# A nanobody against a DksA C4-type domain-containing protein

Target sequence: MGKDRLFQRLNIAERDQGFEYYVDELLEEECLEGGAVIGIAKQIVSKGVPSLSELQLRTFINHGIWEHYYLEECGRCGEEIPWSEMRFALEHGNCSYCQHKIDKDE

Starting nanobody (both chains numbered sequentially): EVQLVESGGGLVQPGGSLRLSCVGSGRDVNKLIMGWYRQAPGQEPEFLARILGKRSTTYADSVKGRFTISRDLAKSTVYLQMDYLKPEDTAVYYCNARSVRSGFSAWGQGTQVTVSS

The predicted pose of the binder on its target:
């Protein structure tokens, strides 16, 4: 069910600049493996998710980002993690706002 | 299963340098968030540094400018270069691998670093 929610989050008619920047970061950091995944990532960056087939998008979710490069919700407040916060949230388990409150209350 | 083996600890004089290594093995080890922690006797563990991907690094303020985390993805190895060592750096140093999604966390057995005259 979580992969289906991610598919629904990404399978929209408009390009998502935040997601495209996140995918570009993953490419630059060499986080992605496999020719198909890397090829799809480059297409996302250059043309956006709407340019992908359903199979390409599911391949990218299943083999690209699901296991290690996606966190759906902040561990503290439960809000959906925006793509601009994804690297931070993967490191901390929380969005930047919640993590800042945790760090100050210590 | 992910396994981590630290090495490179030892005895060094104040002002000296050491380079710690952490060799990882197991599925997806190169995709994990890798970090270094230390624990002195009677103290809580202290975060030092972490790396995601090839170059995305974060450091604790206490070691910023003196310690450098890096990684060699081809060797599945993470390094901690420690410069200008002080007696208060004396501790057991641990390598950690984790993924937030799965709650997965793996630790090495630790390597002793002793900074003393």
């Amino acid at each position: 069910m979580g992969k289906d929610r991610l598919f629904q989050r990404l399978n929209i008619a408009e390009r998502d600049q935040g997601f495209e920047y996140y995918v570009d970061e993953l490419l630059e950091e060499e986080c992605l493996e496999g020719g198909a995944v890397i090829g799809i990532a480059k297409q996302i960056v250059s043309k956006g998710v709407p340019s992908l087939s359903e199979l390409q998008l599911r391949t990218f979710i299943n083999h690209g980002i699901w296991e290690h490069y996606y966190l759906e919700e902040c561990g503290r407040c439960g809000e959906e993690i925006p793509w601009s916060e994804m690297r931070f949230a993967l490191e901390h388990g929380n969005c930047s706002y919640c993590q800042h409150k945790i760090d100050k209350d210590e | 299963e992910v396994q981590l083996v630290e090495s490179g600890g030892g005895l060094v004089q104040p002002g000296g340098s050491l380079r710690l290594s952490c060799v990882g093995s197991g599925r997806d080890v190169n995709k994990l968030i890798m970090g270094w922690y230390r624990q002195a006797p009677g103290q809580e563990p202290e975060f030092l540094a972490r790396i995601l991907g090839k170059r995305s690094t974060t450091y604790a303020d206490s070691v910023k400018g003196r310690f450098t985390i890096s990684r060699d993805l081809a060797k599945s190895t993470v390094y901690l270069q420690m410069d200008y060592l002080k007696p208060e750096d004396t501790a057991v140093y641990y390598c950690n691998a984790r993924s937030v999604r799965s709650g997965f966390s793996a630790w090495g057995q630790g390597t002793q670093v002793t900074v003393s005259s």

All structures here are computed, and every gain, loss or neutral effect is a prediction rather than a measurement.

## K31N

The first candidate, K31N in CDR1, is expected to hurt. The original lysine lies against target E33 and H68, whereas with asparagine the binder cannot be placed reliably. A shorter, uncharged side chain may be a poor match for this acidic patch. The starting sequence remains the working design.

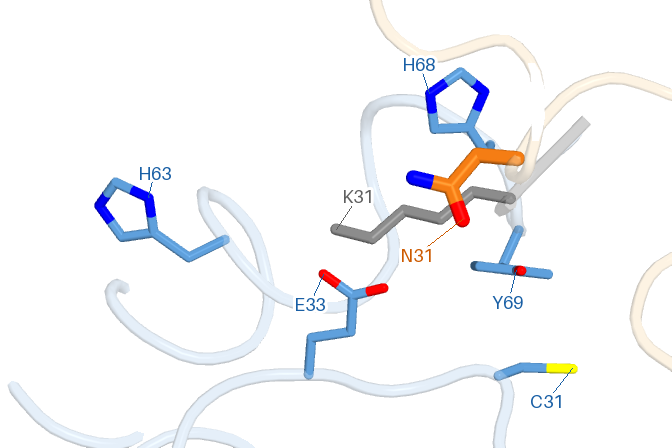
K31N near target E33, H68 and Y69, with the old side chain in gray, the new one in orange and target residues in blue. In every panel, a dashed line is a polar contact in that particular model; the text follows the consensus of the predictions, so the two can differ.

## S56D

S56D, in CDR2, is computed to be unfavorable. Serine hydrogen-bonds to target R87 and makes a backbone hydrogen bond to target E29. Aspartate leaves the binding mode uncertain, perhaps because it brings negative charge close to that glutamate. Serine stays.

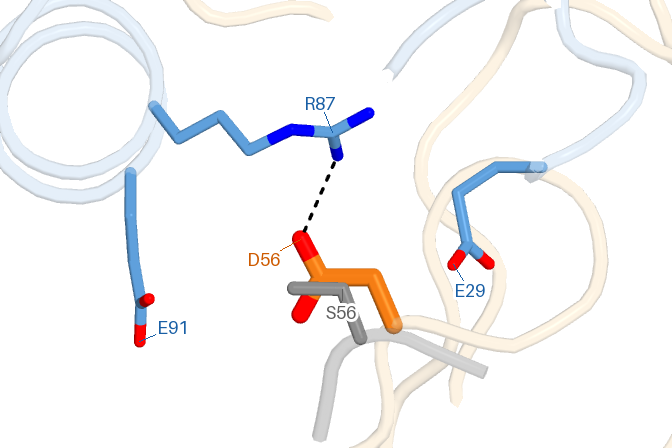
S56D with target E29, R87 and E91.

## R55H

Changing R55 to histidine in CDR2 is expected to help. Both residues make the same backbone hydrogen bond to target E29, so the local contacts do not explain the gain. Elsewhere, binder S56 settles against target R87, while binder D28 approaches the like-charged target E67. This candidate becomes the working design.

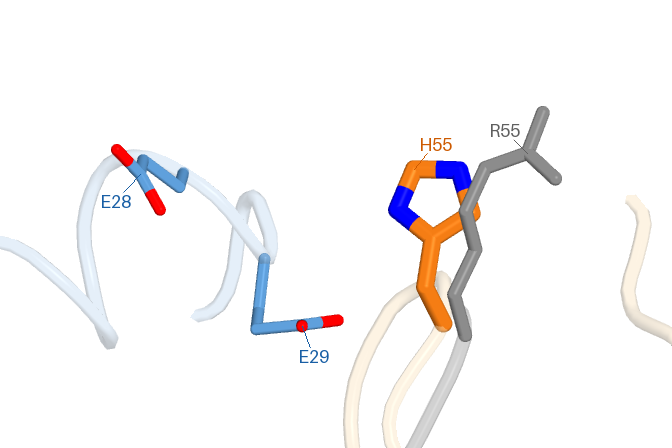
R55H beside target E28 and E29.

## K31N in the H55 background

With H55 present, K31N is computed to be strongly unfavorable. The lysine now rests on target Y69 as well as E33 and H68, and asparagine again yields no dependable pose. The repeated loss suggests that lysine's reach or charge helps seat CDR1, and it is retained.

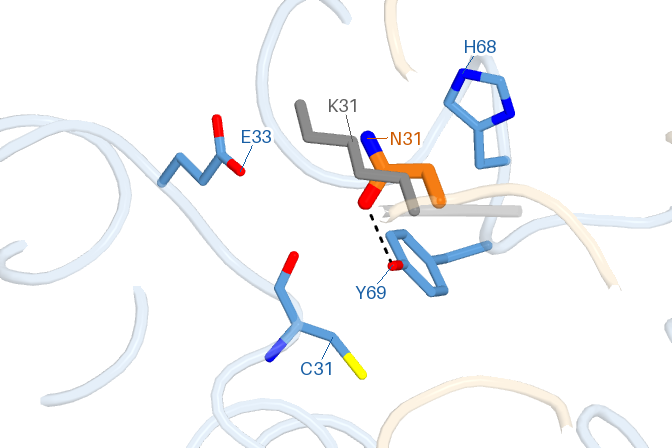
K31N with target C31, E33, H68 and Y69.

## R98F

R98F, in CDR3, is expected to help greatly. Arginine hydrogen-bonds to the backbone of target E91, and phenylalanine instead packs against that residue. Even a glutamate offers nonpolar surface along its side chain, which a flat ring may cover well. Binder K31 also gains a backbone hydrogen bond to target Y69, although binder S56 no longer packs against target R87. F98 is carried forward.

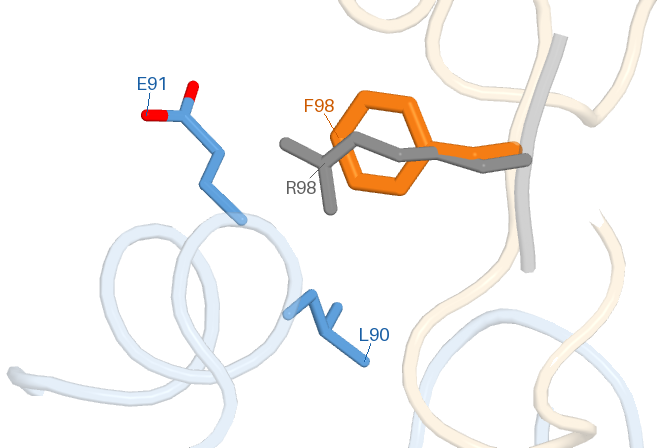
R98F beside target L90 and E91.

## F98V

The computed effect of F98V is unfavorable. Phenylalanine reaches target E91, but valine makes no lasting contact with the target. Hydrophobicity alone appears insufficient here, since the side chain must also span the gap. The working design keeps F98.

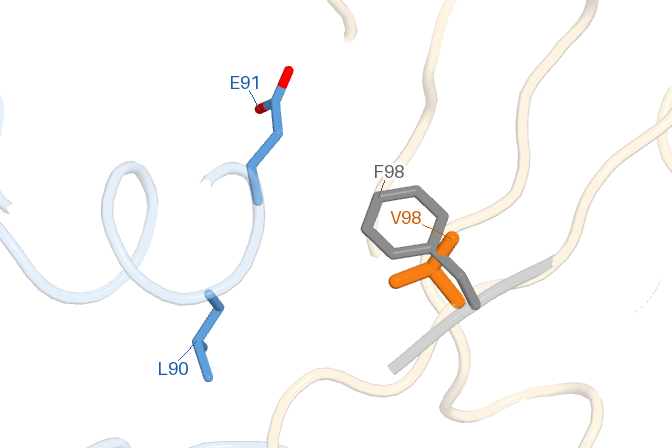
F98V near target L90 and E91.

## L52A, F98P and V100E

Combining L52A in CDR2 with F98P and V100E in CDR3 is expected to hurt badly. In the working design, L52 packs against target R87, F98 against target E91, and V100 against target L90, H92 and G93. The candidate has no well-defined pose. Alanine removes bulk, proline constrains the backbone, and glutamate puts charge beside a leucine. Any of these could contribute, and all are discarded.

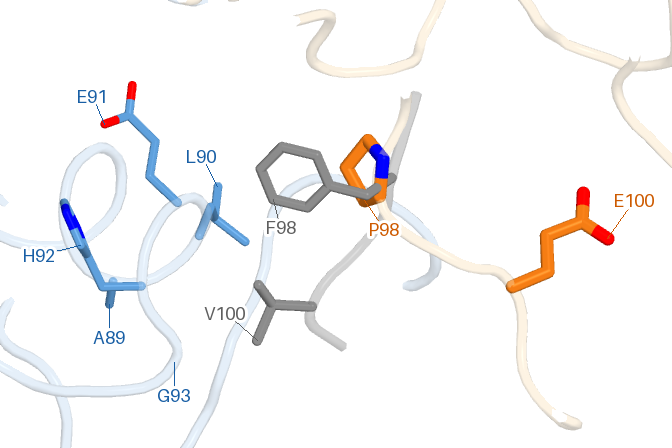
V100E and F98P, laid onto the earlier design's pose, near target L90, E91, H92 and G93.

## S99N

S99N, in CDR3, is computed to be favorable. Serine only grazes target E67, while asparagine hydrogen-bonds to its backbone. The slightly longer amide side chain seems to bring a donor within reach. N99 joins the working design.

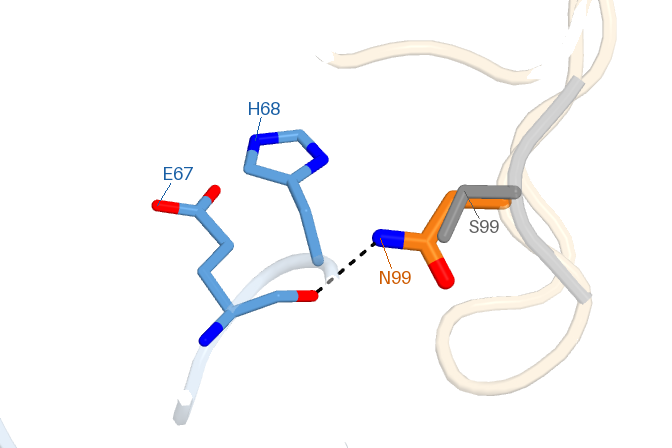
S99N beside target E67 and H68.

## I33M, H55N and R101K

Together, I33M in CDR1, H55N in CDR2 and R101K in CDR3 are expected to help. Methionine keeps isoleucine's packing against target L90 and E91 and extends to R87. Asparagine preserves the backbone hydrogen bond to target E29. Lysine, like arginine, bonds to the backbone of target W66 and lies against W66 and L71, but it gives up packing on E67 and adds a bond to the Y70 backbone.

Elsewhere, binder T58 gains a hydrogen bond to target R87, and binder K54 loses a backbone hydrogen bond to target E29. No single change can be credited, and the whole set is carried forward.

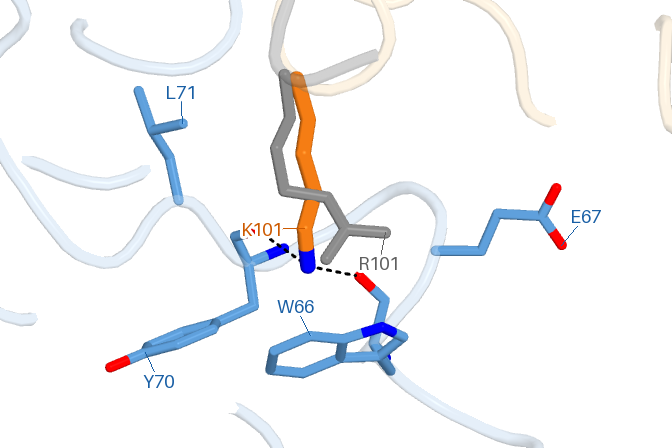
R101K with target W66, E67, Y70 and L71.

## L52I

The CDR2 change L52I is computed to be highly unfavorable. Leucine touches target Y69 and R87, whereas isoleucine retains only R87. Binder M33 also loses its packing against target R87 and L90, and binder T58 its hydrogen bond to R87. Because the two residues are isomers, shape is the likely cause: branching nearer the backbone may unsettle a closely fitted cluster. Leucine stays.

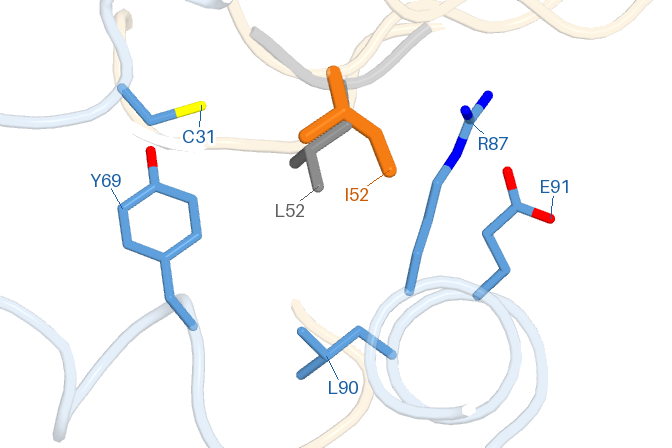
L52I among target Y69, R87, L90 and E91.

## N30S, S56R and T58K

A candidate with N30S in CDR1 and S56R and T58K in CDR2 is expected to hurt severely. N30 only brushes target E33 and Y69, but S56 packs and hydrogen-bonds with target E29 and R87, and T58 bonds to target R87 and E91. After the changes, no reliable pose emerges. Long, positive side chains may crowd or repel R87 despite the nearby glutamates, though the individual effects cannot be separated. None is kept.

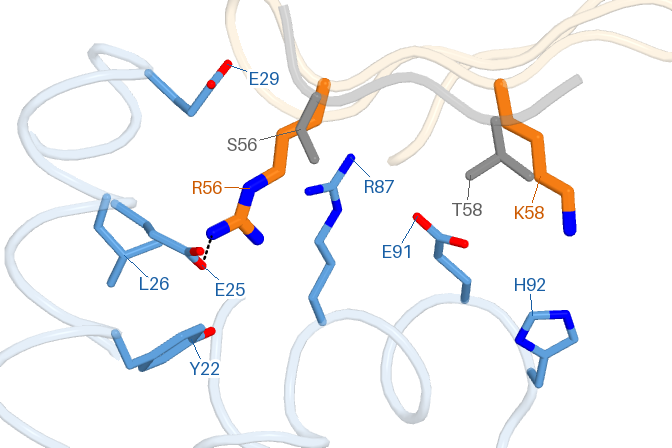
S56R and T58K near target E29, R87 and E91.

## R50Y

R50Y, in CDR2, is computed to be roughly neutral. Tyrosine preserves arginine's packing against target E91 but cannot form its salt bridge. Binder S56 also loses packing with target R87, and binder T58 its hydrogen bond to that residue. The contacts do not explain why these losses cost so little. The working design retains R50.

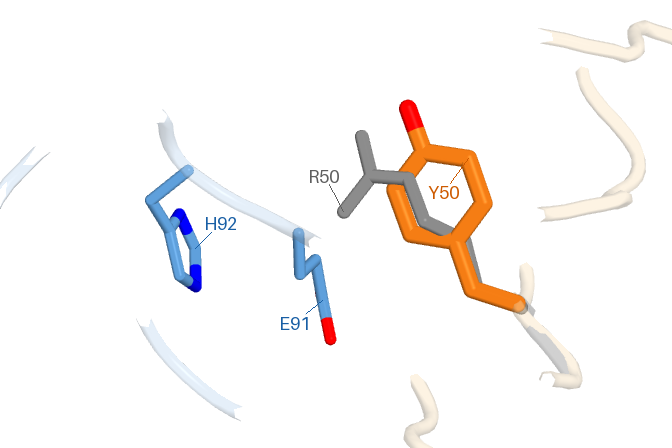
R50Y beside target E91 and H92.

## F98Y

Little difference is expected from F98Y. Tyrosine packs against target E91 as phenylalanine does and adds a hydrogen bond to its backbone. Considered alongside arginine and valine, this suggests that the aromatic ring matters more than the bond. F98 remains.

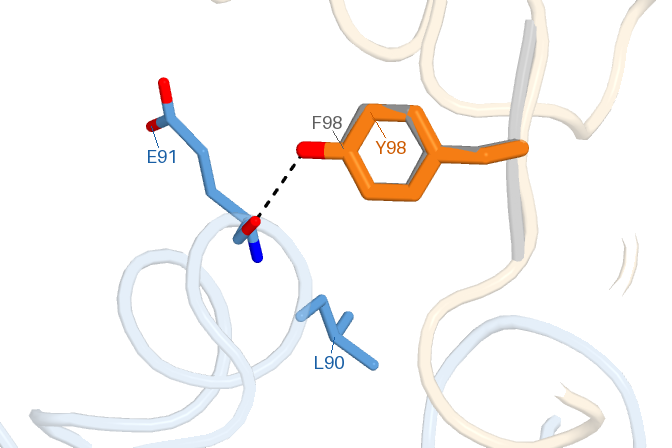
F98Y with target L90 and E91.

## K31S

Shortening K31 to serine is expected to hurt. Lysine packs against target E33, H68 and Y69 and has a backbone hydrogen bond to Y69. Serine still touches H68 and hydrogen-bonds to Y69, but loses the packing on E33 and Y69. As with asparagine, a short neutral residue seems unable to replace a long positive one, so lysine stays.

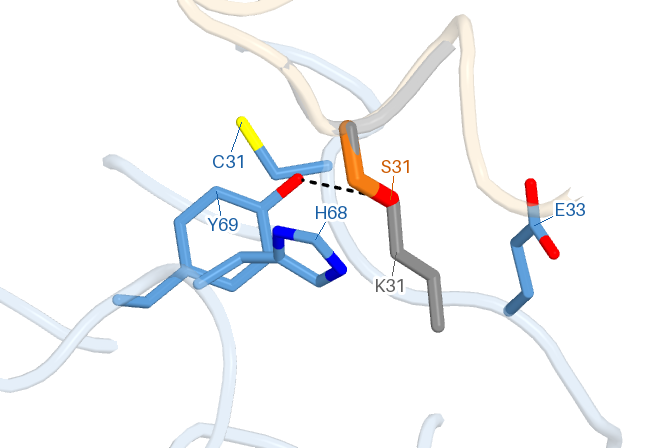
K31S near target E33, H68 and Y69.

## T58L

T58L is computed to be very unfavorable. Threonine hydrogen-bonds to target R87 and E91 and packs against the latter, while leucine, which lacks a hydroxyl, makes only glancing contact with E91. Binder M33 also loses contact with target R87 and L90, and binder L52 with R87. The small polar residue appears to support the surrounding packing, and it is kept.

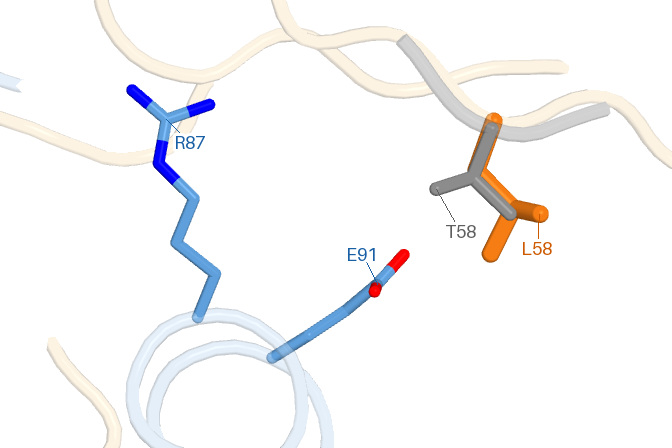
T58L beside target R87 and E91.

## D28G

In CDR1, D28G is expected to leave matters much as they are. Aspartate packs and hydrogen-bonds with target H68 but sits near the negative charge of target E67. Glycine has no persistent target contact, so the lost attraction and relieved repulsion may cancel. The working design keeps D28.

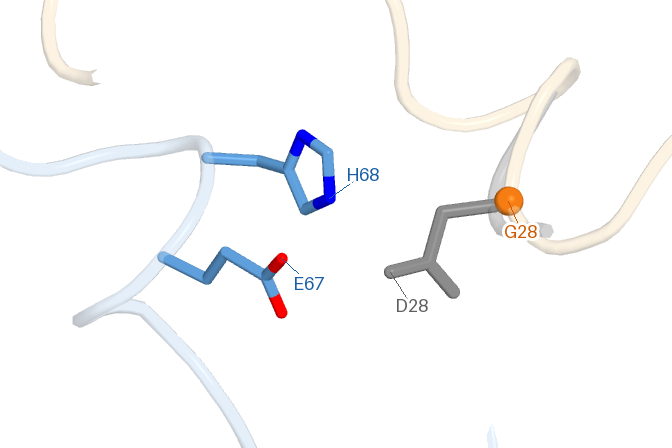
D28G near target E67 and H68.

## R27K

The computed effect of R27K, also in CDR1, is about neutral. Arginine forms a salt bridge with target E67, whereas lysine keeps the charge without any steady contact. That bridge may contribute little, as is common for ion pairs exposed to water. R27 is left in place.

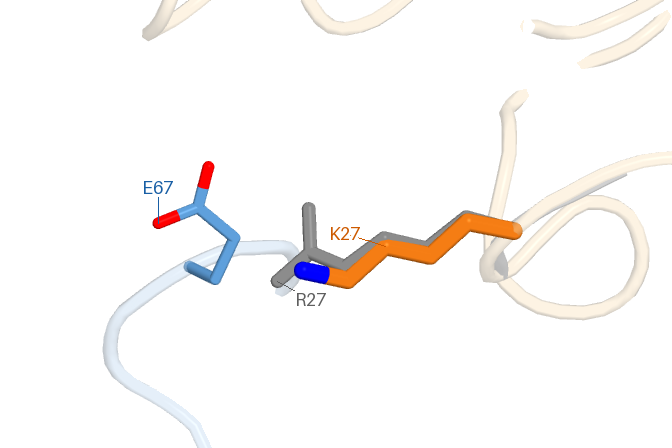
R27K near target E67.

## N99H

N99H is expected to hurt. Asparagine hydrogen-bonds to the backbone of target E67 and, in the working design, also to target H68. Histidine keeps the E67 bond and packs against both residues but loses the bond to H68, while binder V100 loses contact with target G93. The bulkier ring may fit this polar site less precisely. N99 is retained.

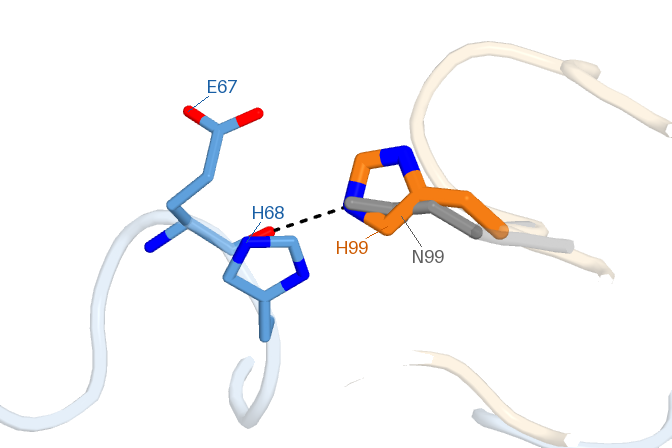
N99H with target E67 and H68.

## The resulting design

The best design overall carries I33M, R55N, R98F, S99N and R101K. It is computed to be far more favorable than the starting nanobody, and its interface is predicted with confidence.

Final sequence: EVQLVESGGGLVQPGGSLRLSCVGSGRDVNKLMMGWYRQAPGQEPEFLARILGKNSTTYADSVKGRFTISRDLAKSTVYLQMDYLKPEDTAVYYCNAFNVKSGFSAWGQGTQVTVSS

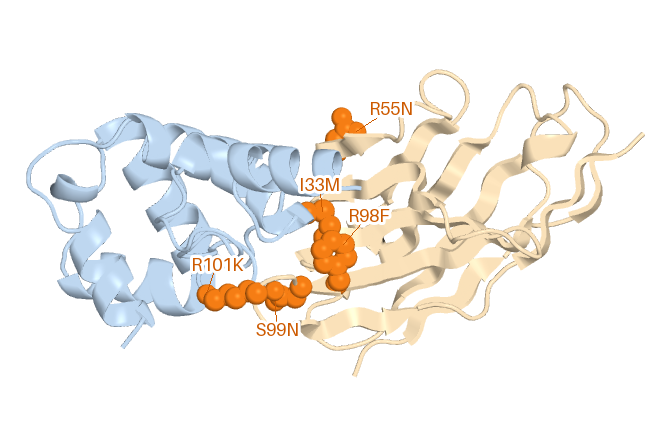
The whole final complex, with the target in pale blue, the binder in pale orange and side chains that differ from the start as orange spheres.

## What this target wants from a binder

On the target helix bearing R87, L90 and E91, the predictions favor close packing supported by small hydroxyl residues. Binder position 98 suits an aromatic ring, either phenylalanine or tyrosine. Position 52 prefers leucine to isoleucine, and S56 and T58 supply hydrogen bonds around target R87. Binder M33 and V100 pack here too, though neither was changed on its own.

Along the target loop from W66 to L71, the predictions favor a long, positive lysine at binder position 31 and a compact amide at 99. Binder K101 bonds to this loop's backbone, while K54 and N55 engage the acidic patch at target E29 and E30. The separate contributions of those residues remain uncertain.

The changes to avoid are short neutral residues at binder position 31, aspartate at 56, isoleucine at 52, leucine at 58, valine at 98 and histidine at 99. Long positive residues at 56 and 58 are also suspect, though they were tried only in combination. Positions 27, 28 and 50 tolerate the substitutions tried, even at the cost of salt bridges or hydrogen bonds. Overall, the predictions favor side chains of well-matched length and shape over simply adding positive charge against this acidic target.